The target is a TrkA-N domain-containing protein from Clostridium: MYNAIIGTGIFTKLLIENFIESNKNIILISNKDDLEKFKNDTSIIKKSLDIKNSKLIRYEILSKNYSKTIIYTDNDMLTLMLAESLKDIDNIYAIFNSKSINKLVTSNCNCLFIDEIFKKYFNEEIL

The starting antibody Fv has heavy (HC) and light (LC) chains, each numbered sequentially: VH: QVQLVQSGAEVKKPGSSVKVSCKASGGDLSDLTIIWVRQAPGQGLEWMGRIDPYAGITNYAQKFQGRVTITADKSTTTAYMELSSLRSEDTAVYYCARMAVIGRVQTIVDWGQGTLVTVSS VL: DIQMTQSPSTLSASVGDRVTITCRASQSDERYFAWYQQKPGKAPKLLIYKASNLQSGVPSRFSGSGSGTEFTLTISSLQPDDFATYYCQQDWDGTITFGQGTKLEIK

Computed backbone of the complex, before any changes:
């Protein structure tokens, strides 16, 4: 059973590494231009879909048996749009770059905020 | 509550085609995923295909690929199933059904009343 | 192709009996596993979704369980209204598959 990563961003290679080190299968779903940056990565399956089309992405997620779906793009508004279209489905996770988007997010989000995680780790480990 | 109302029974000759309609009404129709399932007399349920008109996607069961065409009209919330090159083995009750998200998963929730299609010379 | 096999094909039972119907699948995802009841001349009716969740309006004597390759539908105390045909179903990789059915008959 595969885990889906929808979109790409600065930390996508790190996300892939973490899943592979955990012996988890990955499919990377994004537009064609994003996937070109991963053309030489033979460790993952790549699928080209227009990720700006939230209805198409919803159909993909509802019709496939992905274990976890991780939404992570370089545009927090796009990530939010996709997360909102999937908010009624289990095992959907959204990774945002900035916590400032949180005021637009519903209270039941499986949401991670990269800047908040960094701040919390810095406080616990250094301060 | 969503309701699905199908077109009436039909009697067809071998080699012809049939087109069954399924109108959805009531409830929240923002997701309109319709499937078609048939049941031959005394037999079980057999999936034929799925349409999501908002995603622009139609999937067919392998058995019916090439003979079945499933379409939808979003403005009337009506789905259609057309089966061509009819044979006596295609005599069955044809159901439409709607998939919806309940308990945070998609499942088949609402069923139409069924349409009997009889194929005889 | 997913193989889904129900057992038994026919089950004779009396009012008040506890009955169990089994469905075996070669591959499964319990999130998209469901049970349906069908009476003669009627459309199927959803009983159980997500393998174990009781649909609204379905009597509590119905229950579902299972994971992996084996799923069960249990009726704890059979009532006259429960004599019908029962189908398991799953949605796997965009393909919807039904079991062949179990006819529950009065003894």
């Amino acid at each position: 059973m595969y885990n889906a990563i929808i979109g790409t961003g600065i930390f996508t290679k790190l996300l892939i590494e973490n899943f592979i080190e955990s012996n988890k299968n990955i499919i990377l779903i994004s537009n064609k231009d994003d996937l070109e940056k991963f053309k030489n990565d033979t460790s993952i399956i790549k699928k080209s879909l227009d990720i700006k089309n939230s209805k198409l992405i919803r159909y993909e997620i509802l019709s496939k048996n992905y274990s976890k779906t991780i939404i992570y793009t370089d545009n927090d508004m796009l990530t939010l749009m996709l997360a909102e279209s999937l908010k009624d489905i289990d095992n959907i996770y959204a990774i945002f770059n900035s916590k400032s988007i949180n005021k637009l997010v519903t209270s039941n989000c499986n949401c991670l905020f990269i800047d908040e995680i960094f701040k919390k780790y810095f406080n616990e480990e250094i301060l | 509550q969503v309701q699905l109302v199908q077109s009436g029974a039909e009697v067809k000759k071998p080699g012809s085609s049939v087109k069954v309609s399924c109108k959805a009404s009531g409830g929240d129709l923002s997701d309109l995923t319709i499937i078609w399932v048939r049941q031959a007399p005394g037999q079980g349920l057999e999936w034929m295909g799925r349409i999501d008109p908002y995603a622009g996607i139609t999937n067919y069961a392998q058995k019916f690929q090439g003979r079945v065409t499933i379409t939808a009209d979003k403005s009337t919330t009506t789905a259609y199933m057309e089966l061509s090159s009819l044979r006596s083995e295609d005599t069955a009750v044809y159901y439409c059904a709607r998939m919806a998200v309940i308990g945070r998963v998609q499942t088949i929730v609402d069923w139409g009343q069924g349409t009997l299609v009889t194929v005889s010379s | 192709d997913i193989q889904m096999t129900q057992s038994p094909s026919t089950l004779s039972a009396s009012v008040g009996d506890r009955v169990t119907i089994t469905c075996r699948a070669s591959q499964s995802d319990e999130r998209y596993f469901a049970w349906y009841q069908q009476k003669p001349g009627k459309a199927p009716k959803l009983l159980i979704y997500k393998a174990s969740n009781l649909q609204s309006g379905v009597p509590s004597r119905f229950s579902g369980s299972g994971s992996g390759t084996e799923f069960t539908l249990t009726i704890s105390s059979l009532q006259p209204d429960d004599f019908a045909t029962y189908y398991c179903q799953q949605d796997w990789d965009g393909t919807i598959t039904f079991g062949q059915g179990t006819k529950l008959e009065i003894k």

Every structure and binding outcome here comes from computation rather than experiment.

The first step, HC G103L + LC D29S, is predicted to make the antibody bind far more loosely. LC Asp29 had hydrogen-bonded to target Asn65, while HC Gly103 had no steady partner. Serine may be too short, or leucine may restrict CDR-H3, but the variant has no reliable pose to distinguish these explanations.

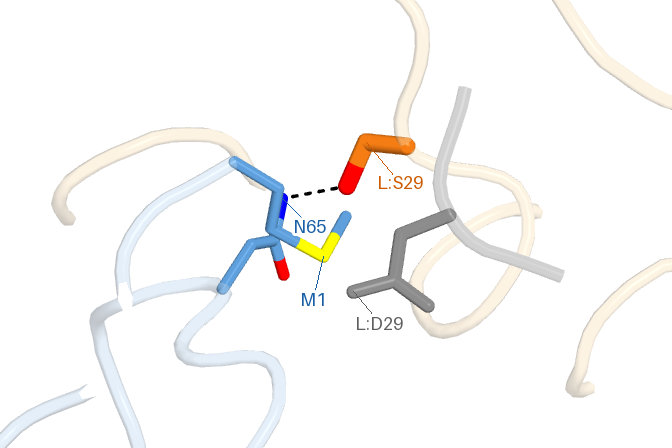
LC D29S is shown near target Met1 and Asn65, with the old side chain gray, the new one orange and the target residues blue. Dashes in these pictures mark polar contacts in a single prediction; only those that persist from model to model count as bonds in the text.

The predicted effect of HC D31N + HC Y54Q + HC R104N + LC R31L is strongly negative. The substitutions remove the charges behind two salt bridges, HC Asp31 to target Arg58 and HC Arg104 to target Asp90. They also replace a ring resting on target Lys55 and a hydrogen-bond donor to the target Tyr66 backbone. The new arrangement is uncertain.

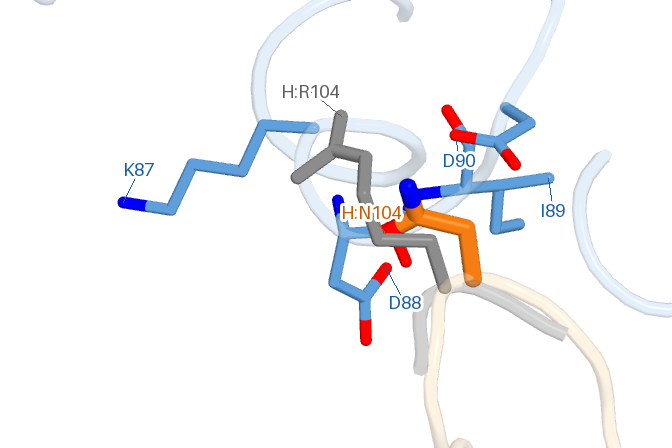
HC R104N, overlaid on the earlier pose, is shown with target Lys87, Asp88, Ile89 and Asp90.

For HC D52F + HC A100G + HC Q106E + LC Y32N, estimated affinity is lower than that of the current lead, still the starting design. HC Asp52 had lain against target Tyr59, and HC Gln106 against target Leu62. A charge beside that leucine could be costly, although the variant cannot be placed with confidence.

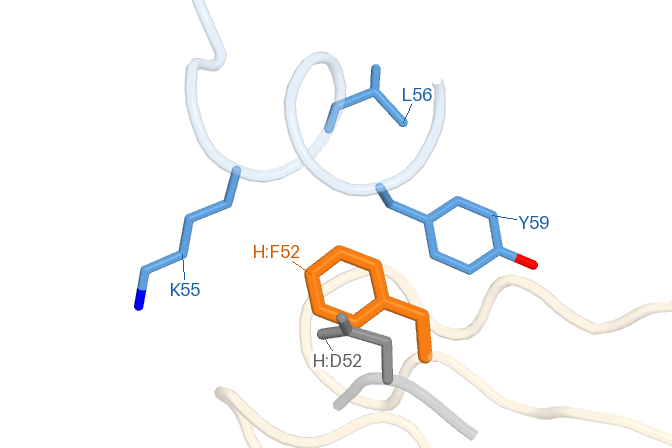
HC D52F is shown with target Lys55, Leu56 and Tyr59.

With HC D52W alone, the antibody is predicted to bind more tightly. Aspartate at this CDR-H2 position met only target Tyr59, whereas tryptophan spans Lys55, Leu56 and Tyr59 of the target helix. A broad ring probably suits their nonpolar surfaces better than a carboxylate does. Elsewhere, LC Tyr32 settles against target Asn65, and LC Asp93 loses its salt bridge to target Lys64. This variant becomes the current lead.

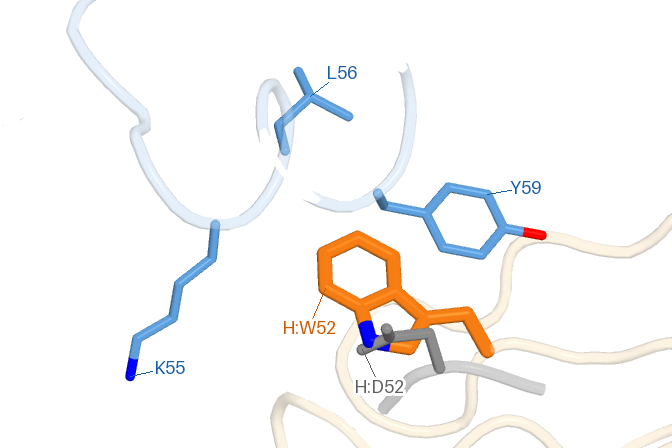
HC D52W is shown with target Lys55, Leu56 and Tyr59.

The computed effect of HC W52P + HC G56D + HC T107V + LC Y32F is strongly negative. Proline keeps only target Tyr59 among the tryptophan's partners. HC positions 56 and 107 still lack steady contacts, and LC Phe32 meets target Asn65 as tyrosine did. Losing the indole is therefore a plausible cause, though it is not isolated.

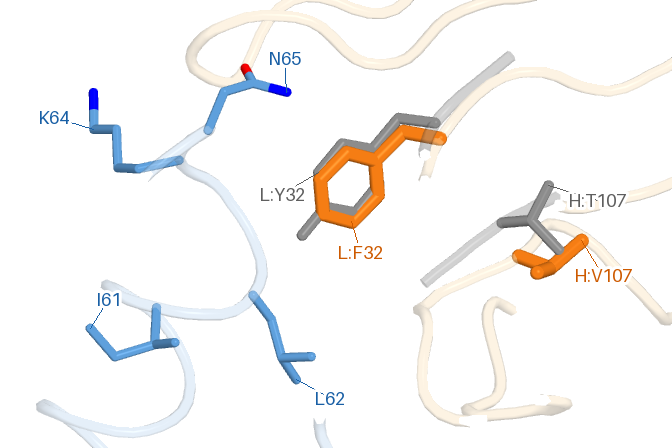
LC Y32F and HC T107V are shown with target Ile61, Leu62, Lys64 and Asn65.

The affinity of HC S30N + HC V101S + HC R104F + LC K50E is estimated to be far below the current lead's. HC Arg104 and LC Lys50 had both paired with target Asp90, which glutamate would probably repel. Serine also replaces the nonpolar valine that covered target Leu62. No dependable pose is available to check these inferences.

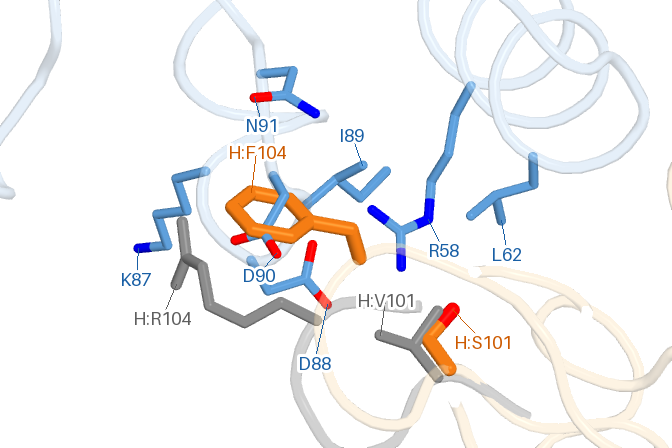
HC R104F and HC V101S, overlaid on the earlier pose, are shown with target Arg58, Leu62 and Lys87 through Asn91.

HC Q106L is predicted to loosen binding. Both side chains lie against target Leu62, so the more hydrophobic one gains no new partner. Meanwhile, HC Arg104 loses its main-chain hydrogen bond to target Asp90, suggesting an unfavorable shift in this version of CDR-H3.

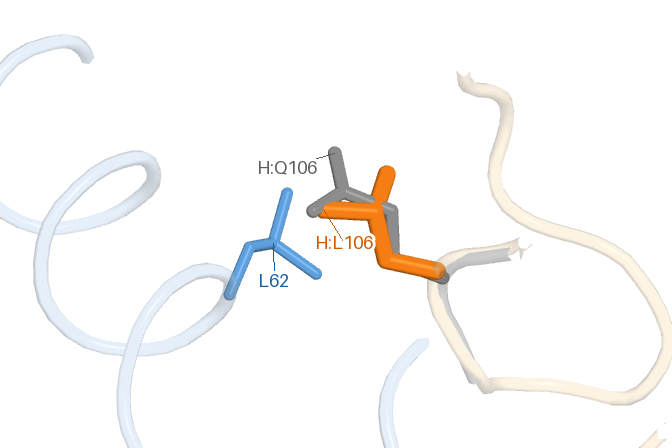
HC Q106L is shown with target Leu62.

The modelled effect of LC D29Y + LC Y32K + LC W92N + LC D93Q is negative. LC Trp92 had covered target Met1 and Asn65, but asparagine only grazes the latter. LC Tyr29 contacts both, yet lacks the aspartate's hydrogen bond. A new bond from LC Lys32 to the target Leu62 backbone and the contacts of LC Gln93 with target Lys64 and Asn65 apparently do not compensate.

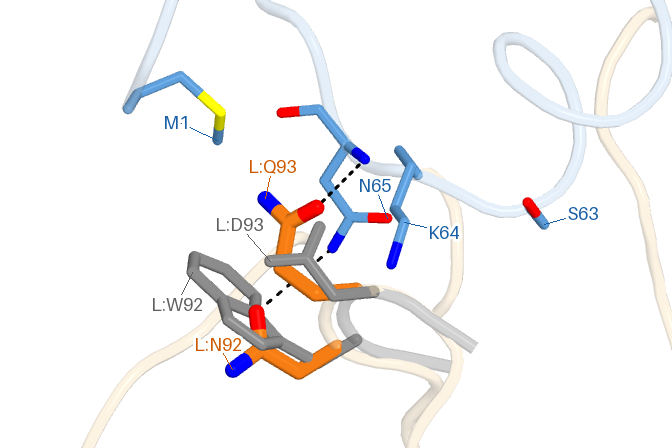
LC D93Q and LC W92N are shown with target Met1, Ser63, Lys64 and Asn65.

Estimated affinity for HC R104K is lower than the current lead's. Lysine keeps the charge and still lies along target Asp88, Ile89 and Asp90. However, it loses the salt bridge to target Asp90 and the hydrogen bonds to the backbone of target Lys87 and Ile89. Its single amine probably cannot reproduce the reach of arginine's branched group.

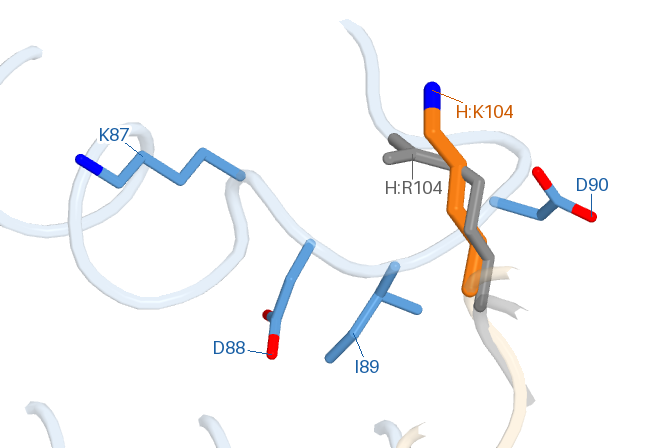
HC R104K is shown with target Lys87 through Asp90.

HC I57M + HC R104G + HC Q106L + LC D91A is predicted to tighten binding, and all four substitutions are carried forward. Methionine rests on target Leu56 and Tyr59, which isoleucine only brushed, while HC Trp52 exchanges target Lys55 and Leu56 for Leu62. Glycine gives up arginine's side-chain contacts but keeps the main-chain bond to target Asp90, as LC Ala91 keeps its own to target Asn65. HC Leu106 remains on target Leu62. It was unfavorable alone, so its companions either outweigh or remove its cost.

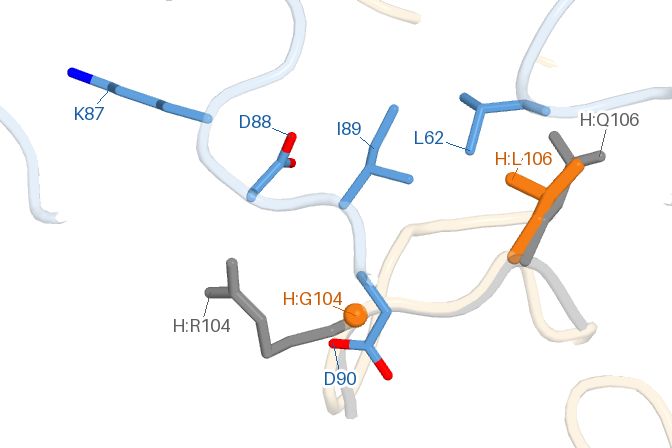
HC R104G and HC Q106L are shown with target Leu62 and Lys87 through Asp90.

The predicted effect of HC W52F + HC M57I + HC G104R + LC A91S is negative. Arginine regains its salt bridge to target Asp90, and serine preserves the backbone bond to target Asn65. However, phenylalanine trades target Leu62 for Lys55, and isoleucine loses target Leu56. Covering the helix may matter more than restoring the arginine.

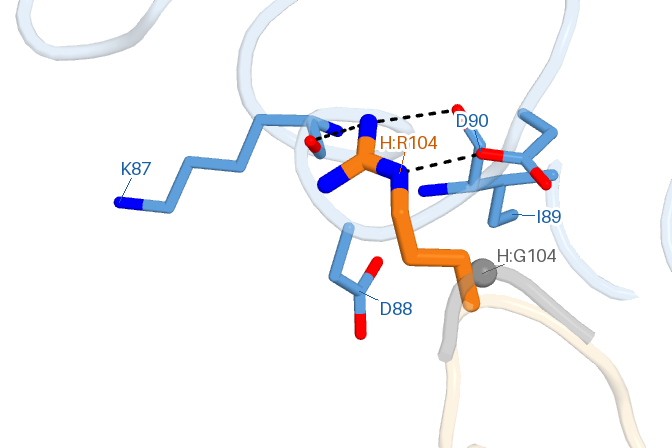
HC G104R is shown with target Lys87 through Asp90.

For HC G104I, estimated affinity falls far below the current lead's. Glycine had bonded to target Asp90 through its main chain, whereas the variant has no well-defined pose. Since arginine can fit here, the trouble may be isoleucine's branching close to the backbone rather than size alone.

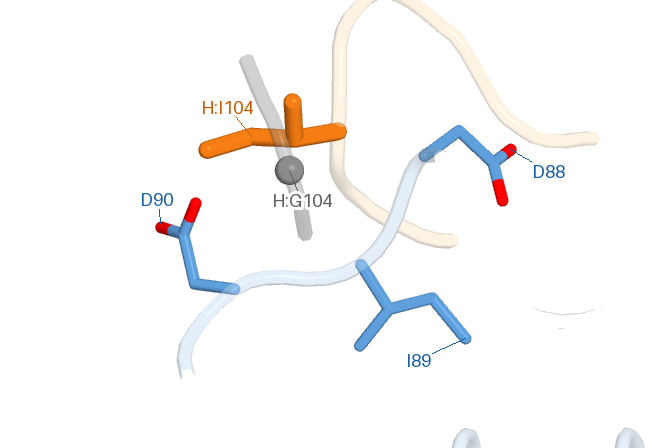
HC G104I is shown with target Asp88, Ile89 and Asp90.

With HC Y54L + HC A55L + HC N59D + LC A91N, binding is expected to be looser. HC position 54 loses contact with target Lys55, although HC Leu55 spans target Lys55 and Tyr59 and HC Asp59 hydrogen-bonds to that tyrosine. LC Asn91 keeps the backbone bond to target Asn65. Indirect losses may contribute, as HC Met57 leaves target Leu56 and LC Asp29 leaves target Met1 and Asn65.

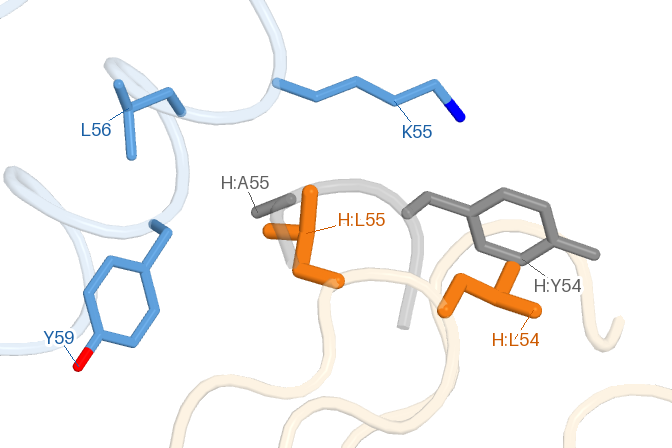
HC A55L and HC Y54L are shown with target Lys55, Leu56 and Tyr59.

The computed effect of HC N59M + HC V101R + HC L106Y + LC D29H is strongly negative. HC Val101 and HC Leu106 had shared target Leu62, where larger side chains may crowd each other. Histidine also replaces an aspartate bonded to target Asn65. The pose is too uncertain to identify a cause.

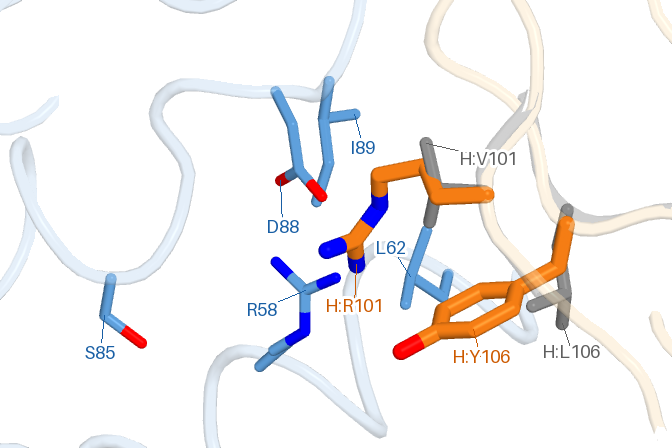
HC V101R and HC L106Y, overlaid on the earlier pose, are shown with target Arg58, Leu62, Ser85, Asp88 and Ile89.

The affinity of HC R50D + LC D93N is estimated to be higher, making this the current lead. HC Arg50 had only skimmed target Ser63, and aspartate makes no steady contact. LC Asn93 gives up a salt bridge to target Lys64 while keeping the backbone bond to target Asn65. These contacts do not explain the gain, and neither substitution can be credited alone.

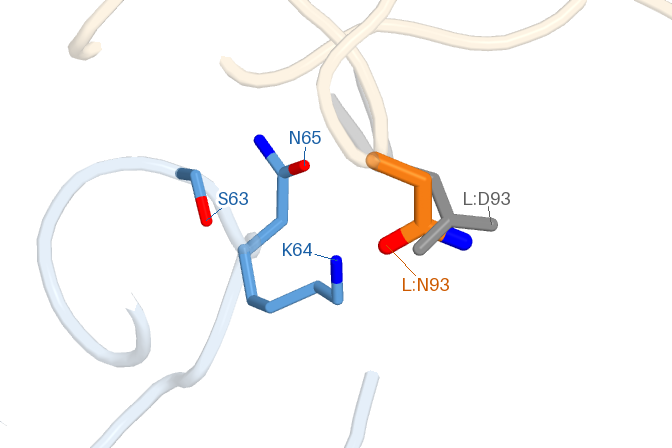
LC D93N is shown with target Ser63, Lys64 and Asn65.

HC A55L + HC G103K + HC G104M + LC G94T is predicted to loosen binding greatly. HC Gly104 and LC Gly94 had made main-chain bonds to target Asp90 and Ser63, respectively, and HC Ala55 had touched target Tyr59. Larger side chains may obstruct these close approaches, though no reliable pose shows how.

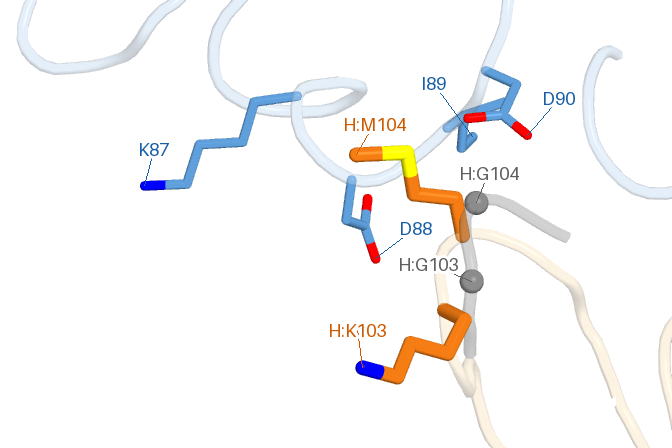
HC G104M and HC G103K are shown with target Lys87 through Asp90.

The modelled effect of HC W52M + HC G104K is strongly negative. Lysine retains the main-chain bond and adds packing along target Asp88 through Asp90. Methionine keeps target Tyr59 but loses target Leu62, and HC Asn59 no longer hydrogen-bonds to the tyrosine. A flexible chain may be a poor replacement for the indole, although lysine could share the blame.

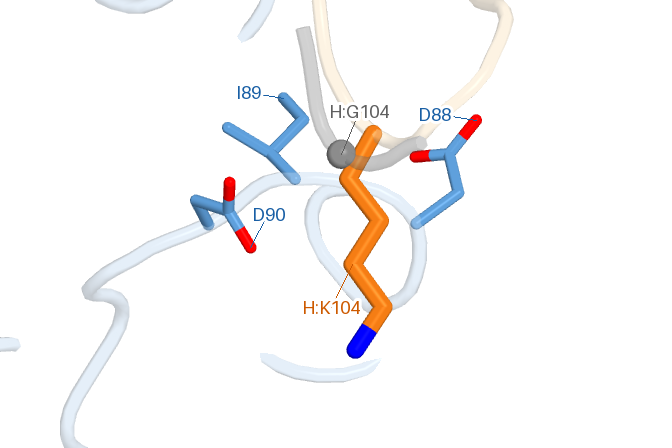
HC G104K is shown with target Asp88, Ile89 and Asp90.

The best design carries HC R50D + HC D52W + HC I57M + HC R104G + HC Q106L + LC D91A + LC D93N. It has a confidently modelled interface and is predicted to bind far better than the starting antibody.

Its sequence is: VH: QVQLVQSGAEVKKPGSSVKVSCKASGGDLSDLTIIWVRQAPGQGLEWMGDIWPYAGMTNYAQKFQGRVTITADKSTTTAYMELSSLRSEDTAVYYCARMAVIGGVLTIVDWGQGTLVTVSS VL: DIQMTQSPSTLSASVGDRVTITCRASQSDERYFAWYQQKPGKAPKLLIYKASNLQSGVPSRFSGSGSGTEFTLTISSLQPDDFATYYCQQAWNGTITFGQGTKLEIK

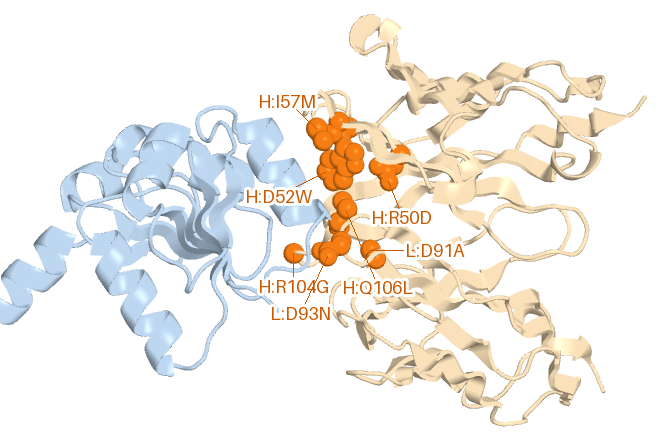
The final complex shows the target in pale blue and the binder in pale orange, with side chains that differ from the start as orange spheres.

The predictions favor broad nonpolar coverage of target Leu56, Tyr59 and Leu62. Tryptophan at HC 52 has the clearest support, having improved the design on its own. HC Met57, HC Val101 and HC Leu106 complete that surface, though none shows an isolated benefit. Around it, HC Tyr54 rests on target Lys55, HC Asn59 bonds to target Tyr59, and acidic HC Asp31 pairs with target Arg58.

Beyond the helix, the favored design relies on main-chain hydrogen bonds: HC Gly104 to target Asp90, LC Gly94 to target Ser63, and LC Ala91 and LC Asn93 to target Asn65. Aromatic LC Trp92 and polar LC Asp29 meet target Met1 and Asn65, while basic LC Lys50 pairs with target Asp90. The predictions disfavor isoleucine or lysine at HC 104. On the weaker evidence of combined substitutions, they also discourage replacing either interface tryptophan, enlarging the interface glycines, or putting charged or bulkier residues at HC 101 and HC 106.